# Designing a minibinder against HPr

The target is the phosphocarrier protein HPr from Pseudomonadota. Its binding site combines helices with neighbouring loops, and a 94-residue minibinder covers it with a sheet of strands.

Target sequence: MEYKKLILTNKLGLHLRAASKLSNLATTFQCDILISNGDGNKINAKSVLGITLLAAAFGTSVYIEASGKDEKEAINEIEKLFNSKFGEES

Starting binder sequence: GLLLRRTVRIEGVKDKNGEPSENLVVIVQLLVYIEDGKLYGEVESLLVDKKTDNFLLPVKVYKTESVDKALARMNKTIKGVKEAPNIYEYFANQ

Here is the predicted structure of the unmutated complex.
């Protein structure tokens, strides 16, 4: 299992376009991927519906857990997506 | 920064056969925000199959410098999704 704390640095947070990019990326991996805001409620990161319910805002932390064959690559690619602000200018 | 985010989830949308679907969900989201000193309104929408957790079409985006136009588009989109005889054709025409 791989675990990472990430911060939303895009001004719109996990809005639909960002949520769809995250779920699209997560779906490319074989491992199980969970996302949470630290309240103990973990959501399938492959589910755009689930990510939308999380509704994480700019400047907040999310926690990613990946378990399975490609867990390290999944964490690395998801971190890159967050660090690139989901391709958003701000 | 982000001034407003409003999300609406619409279930029971009509499939290709005109039947209300137990699995198809439309998410519509309104964003009002400031970017580079300008005020924007944005309406985003997405068609999802909740059985597979897959979205079926790319996110549709309407972005404008008029908040009034964004609000009107949000309301029009909600109504259009609820009334569409075929949700796939609705999104194809957006």
């Amino acid at each position: 299992m791989e675990y990472k704390k990430l911060i939303l640095t895009n001004k719109l947070g996990l809005h639909l376009r960002a949520a769809s990019k995250l779920s699209n990326l997560a779906t490319t991996f074989q491992c199980d991927i969970l996302i949470s805001n630290g309240d103990g409620n973990k959501i399938n990161a492959k589910s755009v519906l689930g990510i939308t319910l999380l509704a994480a805002a700019f400047g907040t932390s999310v926690y990613i857990e990946a378990s399975g064959k490609d867990e390290k690559e999944a964490i690395n690619e998801i971190e890159k997506l967050f660090n690139s602000k989901f391709g958003e200018e701000s | 920064g982000l001034l407003l985010r409003r999300t609406v989830r619409i279930e029971g949308v009509k499939d290709k056969n005109g039947e209300p679907s137990e699995n198809l969900v439309v998410i519509v989201q309104l964003l009002v925000y400031i970017e580079d000193g300008k005020l924007y309104g944005e309406v985003e929408s997405l068609l999802v199959d909740k059985k597979t957790d897959n979205f079926l079409l790319p996110v549709k985006v309407y972005k404008t410098e008029s908040v009034d136009k964004a609000l009107a588009r949000m309301n029009k989109t909600i109504k259009g999704v609820k009334e569409a005889p075929n949700i796939y054709e609705y999104f194809a025409n957006q």

Every structure and outcome here is a computed prediction, and none comes from a binding experiment. Each candidate makes substitutions in the running best binder and is compared with it. Substitutions carry forward only where stated.

## The helical face

Problem: Binder F55, on strand 4, rests against target S20, N24 and V48. What does F to V at position 55 do?

Solution: The candidate is superior by the score and becomes the running best. V55 touches only target V48, while binder E44 gains packing against target H15. A compact, strand-favoring side chain may fit better than the ring.

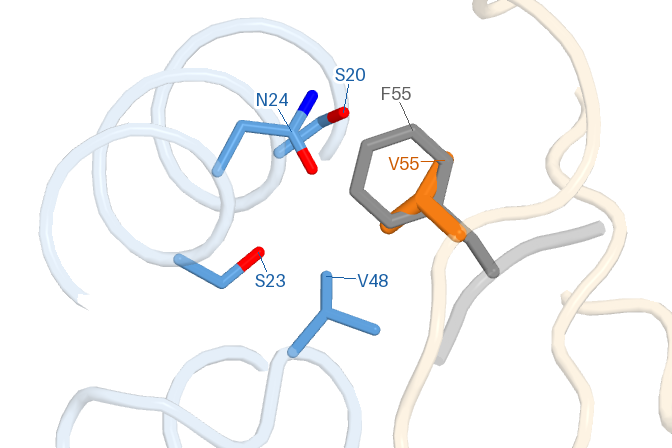
F to V at position 55, with the old side chain gray, the new one orange and target S20, S23, N24 and V48 blue. These views use one predicted model apiece and draw its polar contacts as dashes; some don't hold up in repeat predictions, and the text doesn't count them.

Problem: Binder L2 grazes target K11 and L12, and binder L46 meets target L16 and V48. What follows from L to P at position 2 with L to F at position 46?

Solution: By the score, this pair is far inferior. P2 contacts target L12, and F46 keeps the leucine's partners. Proline may disturb strand 1, or the ring may crowd the interface.

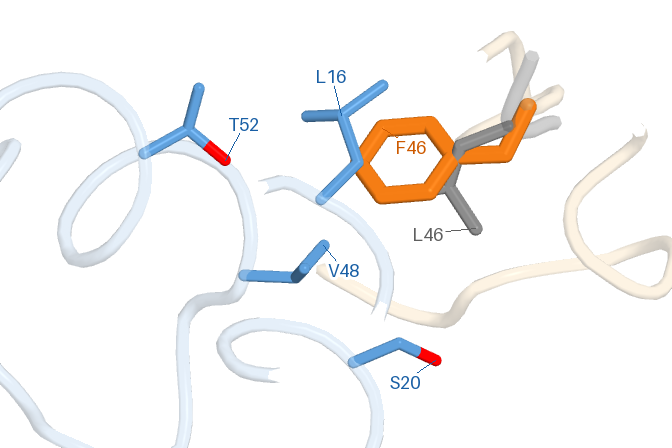
L to F at position 46, beside target L16, S20, V48 and T52.

## Around target H15, L16 and R17

Problem: Binder E44, on strand 3, lies against target H15 and L16, hydrogen-bonding to H15 and the L16 backbone. How does E to N at position 44 fare?

Solution: It is far inferior by the score. N44 touches target L16 and R17 without those hydrogen bonds, probably because asparagine is shorter and uncharged.

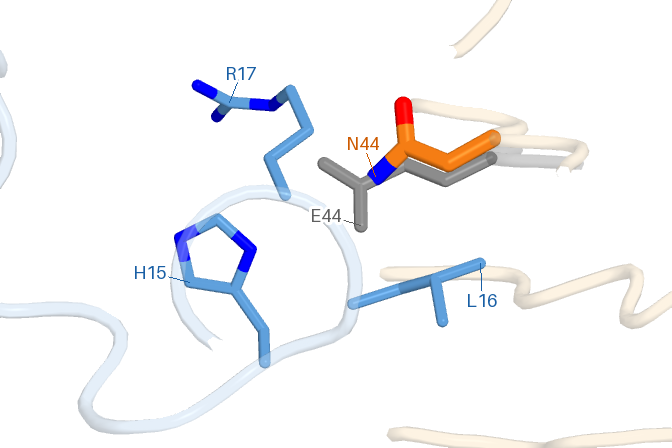
E to N at position 44, near target H15, L16 and R17.

Problem: Glutamine matches the length of the glutamate that meets target H15 and L16. What about E to Q at position 44?

Solution: The score rates it far inferior. Q44 hydrogen-bonds to target H15 and the L16 and R17 backbone, so hydrogen bonds alone seem insufficient. Negative charge probably suits these backbone amides and the nearby arginine.

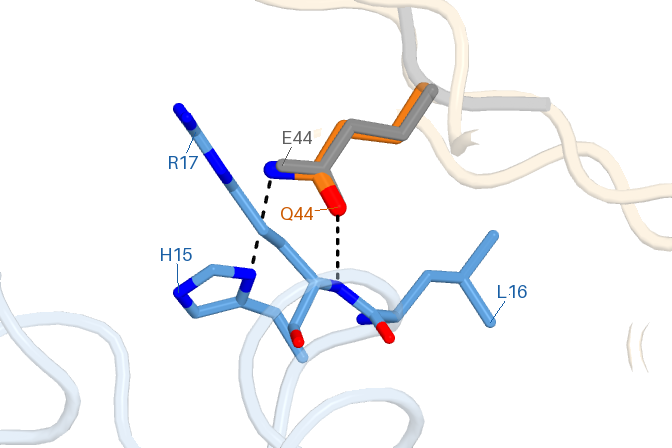
E to Q at position 44, with target H15, L16 and R17.

Problem: Binder E44 bonds to target H15 and L16, and binder V55 touches target V48. How does E to M at position 44 with V to F at position 55 compare?

Solution: The result is far inferior by the score. M44 lies against target L16 and R17 without hydrogen bonds, and F55 regains target S20 and N24. Both may cost something, since the second reverses a favorable substitution.

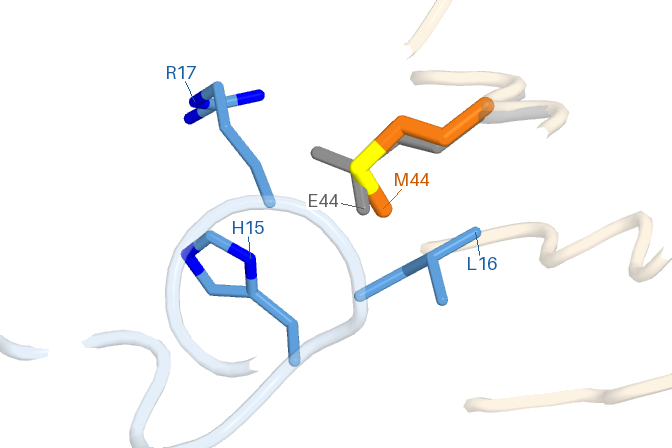
E to M at position 44, beside target H15, L16 and R17.

Problem: Binder I27, on strand 2, contacts target L16 and L49, while binder E44 engages target H15 and L16. What happens with I to E at position 27 and E to R at position 44?

Solution: This candidate is far inferior by the score, and its placement is uncertain. A charge among leucines and a positive charge near target R17 are both plausible causes.

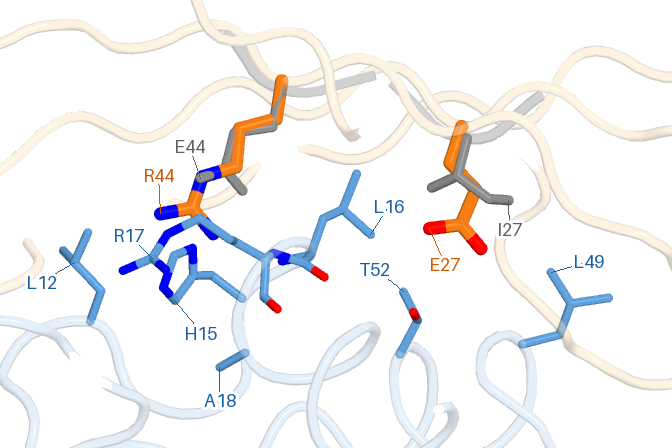
I to E at position 27 and E to R at position 44, overlaid on the earlier pose near target H15, L16, R17 and L49.

Problem: Binder Q29 touches target H15 and L16 and bonds to the L16 backbone, while binder E35 hydrogen-bonds to target S90. What of Q to R at position 29 with E to K at position 35?

Solution: Together they are far inferior by the score. No reliable complex emerges, so it is only an inference that added positive charge or lost hydrogen bonds are responsible.

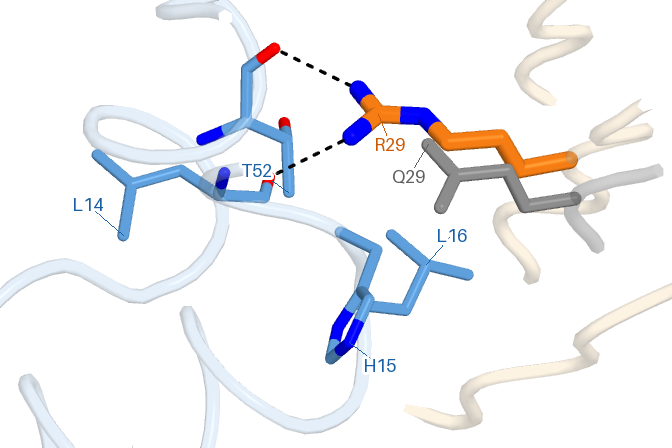
Q to R at position 29, near target L14, H15, L16 and T52.

Problem: Binder E44 offers target H15 and L16 both packing and hydrogen bonds. What does E to I at position 44 do?

Solution: Isoleucine proves far inferior by the score. It touches target L16 and R17, and binder V61 also reaches R17, but nonpolar contact apparently cannot replace the carboxylate.

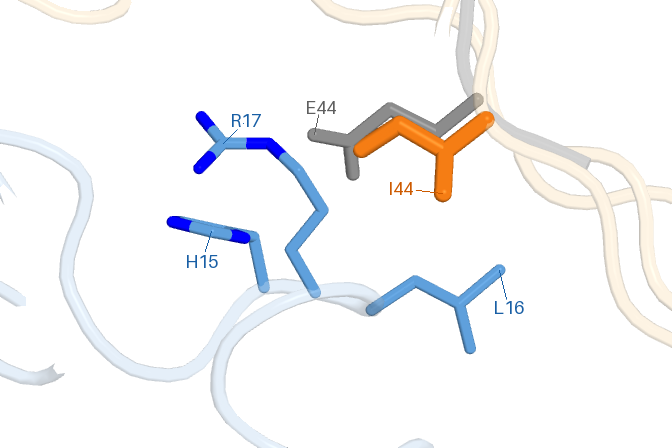
E to I at position 44, with target H15, L16 and R17.

## Target L16 and its neighbours

Problem: Binder L46, on strand 3, sits against target L16 and V48. How does L to F at position 46 fare alone?

Solution: By the score it is far inferior, even without the proline at position 2. F46 keeps both partners and adds target S20, so the ring's shape may be a poor fit despite the extra contact.

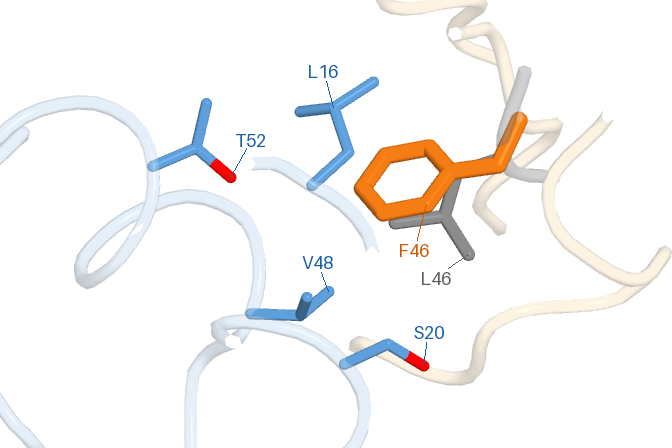
L to F at position 46, among target L16, S20, V48 and T52.

Problem: Binder I27 meets target L16 and L49, and binder E44 bonds to target H15 and L16. What follows from I to T at position 27 with E to Y at position 44?

Solution: The score marks the pair as far inferior, and no dependable pose is found. Threonine may weaken hydrophobic packing, while tyrosine is bulky and lacks the charge.

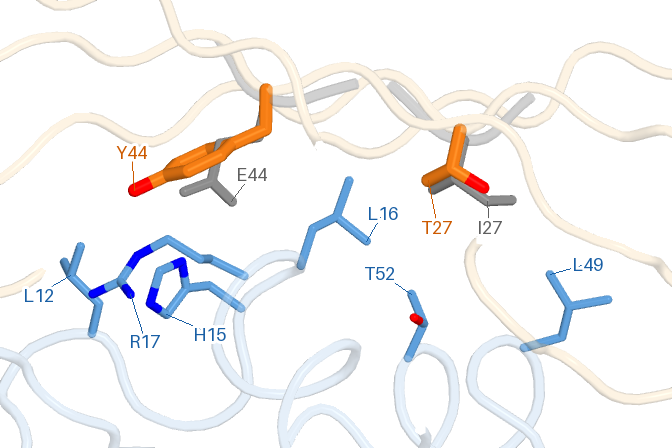
I to T at position 27 and E to Y at position 44, overlaid on the earlier pose near target H15, L16, R17 and L49.

Problem: Binder V28 only brushes target L16, whose backbone bonds to binder E44. How does V to M at position 28 with E to Q at position 44 compare?

Solution: It is inferior by the score. M28 remains marginal, and Q44 bonds to target H15 and the L16 and R17 backbone. Lost charge is again the likely cause, though the contacts do not explain why the drop is smaller than with glutamine alone.

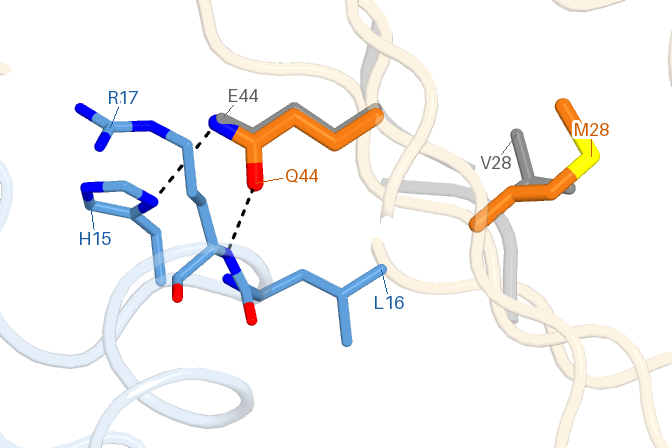
V to M at position 28 and E to Q at position 44, with target H15, L16 and R17.

Problem: Binder I27 touches target L16 and L49, and binder L46 touches target L16 and V48. What about I to W at position 27 with L to V at position 46?

Solution: This combination is far inferior by the score. W27 additionally reaches target T52 and L53, while V46 loses target V48. Tryptophan may be too large, valine too small, or both.

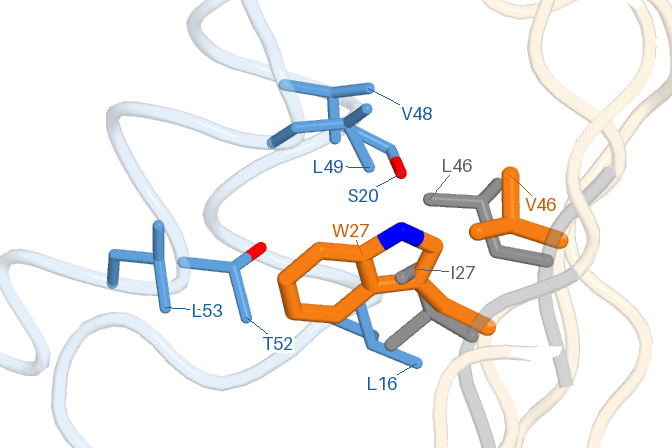
I to W at position 27 and L to V at position 46, near target L16, V48, L49, T52 and L53.

## The flanks of the site

Problem: Binder R5, on strand 1, hydrogen-bonds to the backbone of target loop residues L12 and A55. What does R to Y at position 5 do?

Solution: Tyrosine is inferior by the score. It bonds to the target L14 backbone and touches target H15 and A55. Arginine's long, flexible side chain probably bridges the loops better.

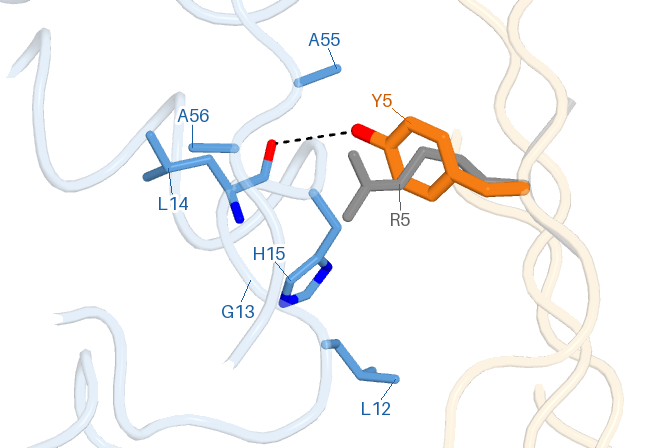
R to Y at position 5, beside target L12, L14, H15 and A55.

Problem: Binder E44 engages target H15 and L16, and binder V55 meets target V48. What happens with E to R at position 44 and V to I at position 55?

Solution: The candidate comes out far inferior by the score, with no trustworthy placement. Charge reversal is the likelier cause, although isoleucine's effect cannot be separated.

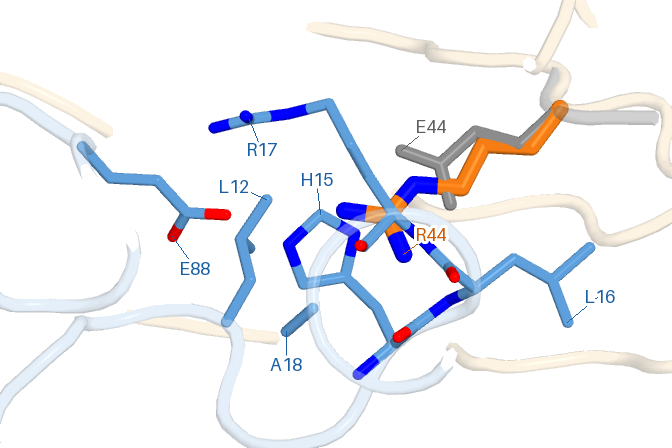
E to R at position 44, overlaid on the earlier pose near target H15, L16, R17 and E88.

Problem: Binder R9 skims target L49, and binder N54 has no lasting target contact. How does R to M at position 9 with N to R at position 54 fare?

Solution: The pair is superior by the score, and both enter the running best. M9 nestles against target L49, T52 and L53, while R54 finds no steady partner. Binder E44 gains a bond to the target R17 backbone but loses packing with H15. Added hydrophobic contact may explain the gain, though neither substitution is tested alone.

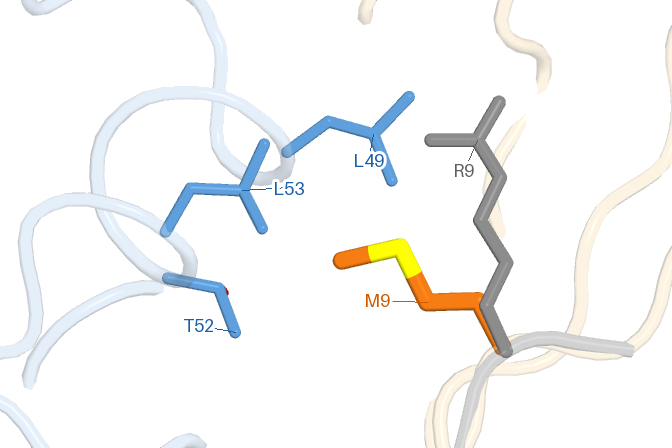
R to M at position 9, with target L49, T52 and L53.

Problem: Binder I27 contacts target L16 and L49, and binder E42 currently has no steady partner. What of I to L at position 27 with E to R at position 42?

Solution: Superior by the score, this candidate becomes the running best. L27 adds target T52, binder R54 reaches target T27 and binder V55 reaches target S20, while binder M9 loses target L49 and T52. R42 sits near the like-charged target R17, which does not explain a gain. Leucine may fit better, but its share is unknown.

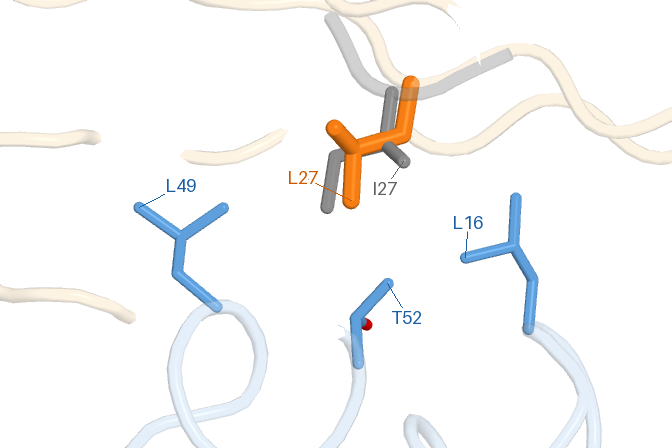
I to L at position 27, beside target L16, L49 and T52.

## The stretch from target L12 to R17

Problem: Binder V59, in a loop, leans on target R17. What does V to I at position 59 do?

Solution: The two are comparable by the score, so V59 stays. I59 also touches target L16, while binder V55 loses target S20. These small shifts may cancel.

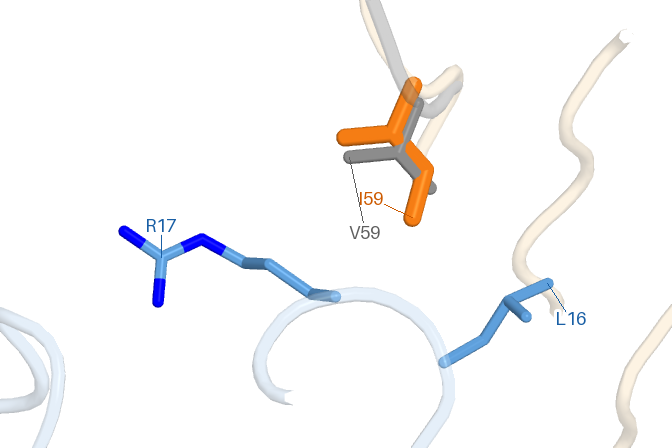
V to I at position 59, near target L16 and R17.

Problem: Binder L31 touches target H15, and binder E44 bonds to that histidine and the L16 and R17 backbone. How does L to V at position 31 with E to T at position 44 compare?

Solution: The score finds it far inferior. V31 shifts to target L12, and T44 touches target L16 and R17 without hydrogen bonds. Binder R42 now bonds to target H15 and forms a salt bridge with target E88, apparently without compensating.

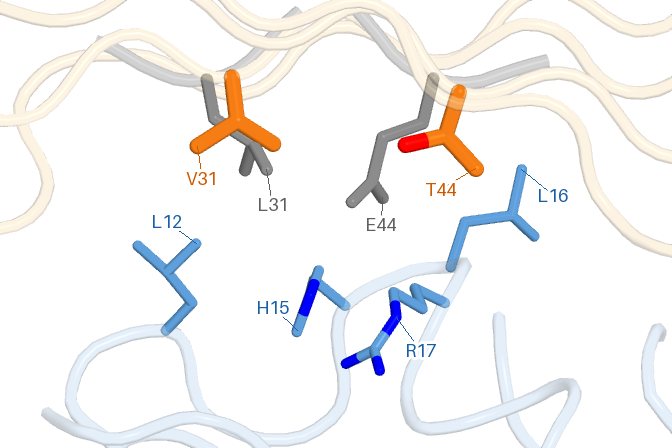
L to V at position 31 and E to T at position 44, with target L12, H15, L16 and R17.

Problem: Binder L31 and E44 both contact target H15. What follows from L to Y at position 31 with E to G at position 44?

Solution: This variant is far inferior by the score. Y31 spans target L12 and H15, G44 hardly reaches target L16, and binder R42 again engages target H15 and E88. Losing the carboxylate probably outweighs these additions.

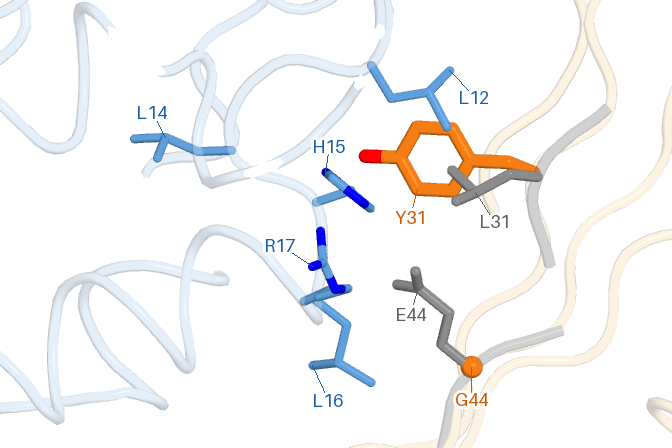
L to Y at position 31 and E to G at position 44, near target L12, H15, L16 and R17.

## The whole interface

The overall best carries M9, L27, R42, R54 and V55. It is far superior to the start by the score, and its interface is predicted with confidence.

Final binder sequence: GLLLRRTVMIEGVKDKNGEPSENLVVLVQLLVYIEDGKLYGRVESLLVDKKTDRVLLPVKVYKTESVDKALARMNKTIKGVKEAPNIYEYFANQ

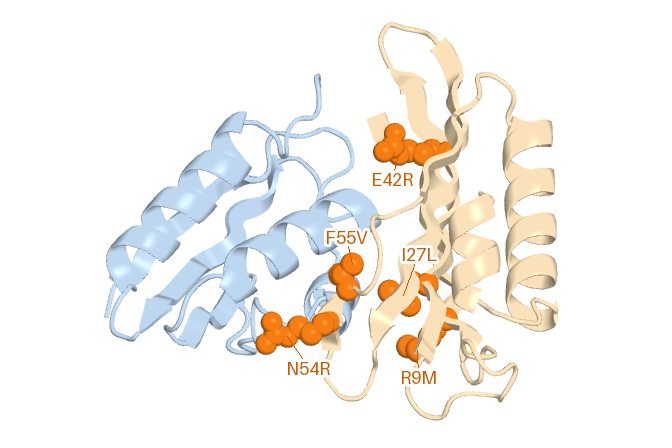
The final complex, with the target pale blue, the binder pale orange and side chains that differ from the start as orange spheres.

Above all, the predictions favor glutamate at binder position 44, facing target H15 and the L16 and R17 backbone. Every candidate that replaces it is inferior, even with glutamine. They also favor arginine over tyrosine at position 5 for bridging the loops. Binder Q29 and L31 remain beside target H15, although neither is tested alone.

Across target L16, V48, L49 and L53, the predictions favor moderate aliphatic side chains: leucine at binder position 46, valine at 55 and, on evidence from paired substitutions, leucine at 27 and methionine at 9. They disfavor phenylalanine at 46 or 55 and, less certainly, charged, polar or very bulky residues at 27.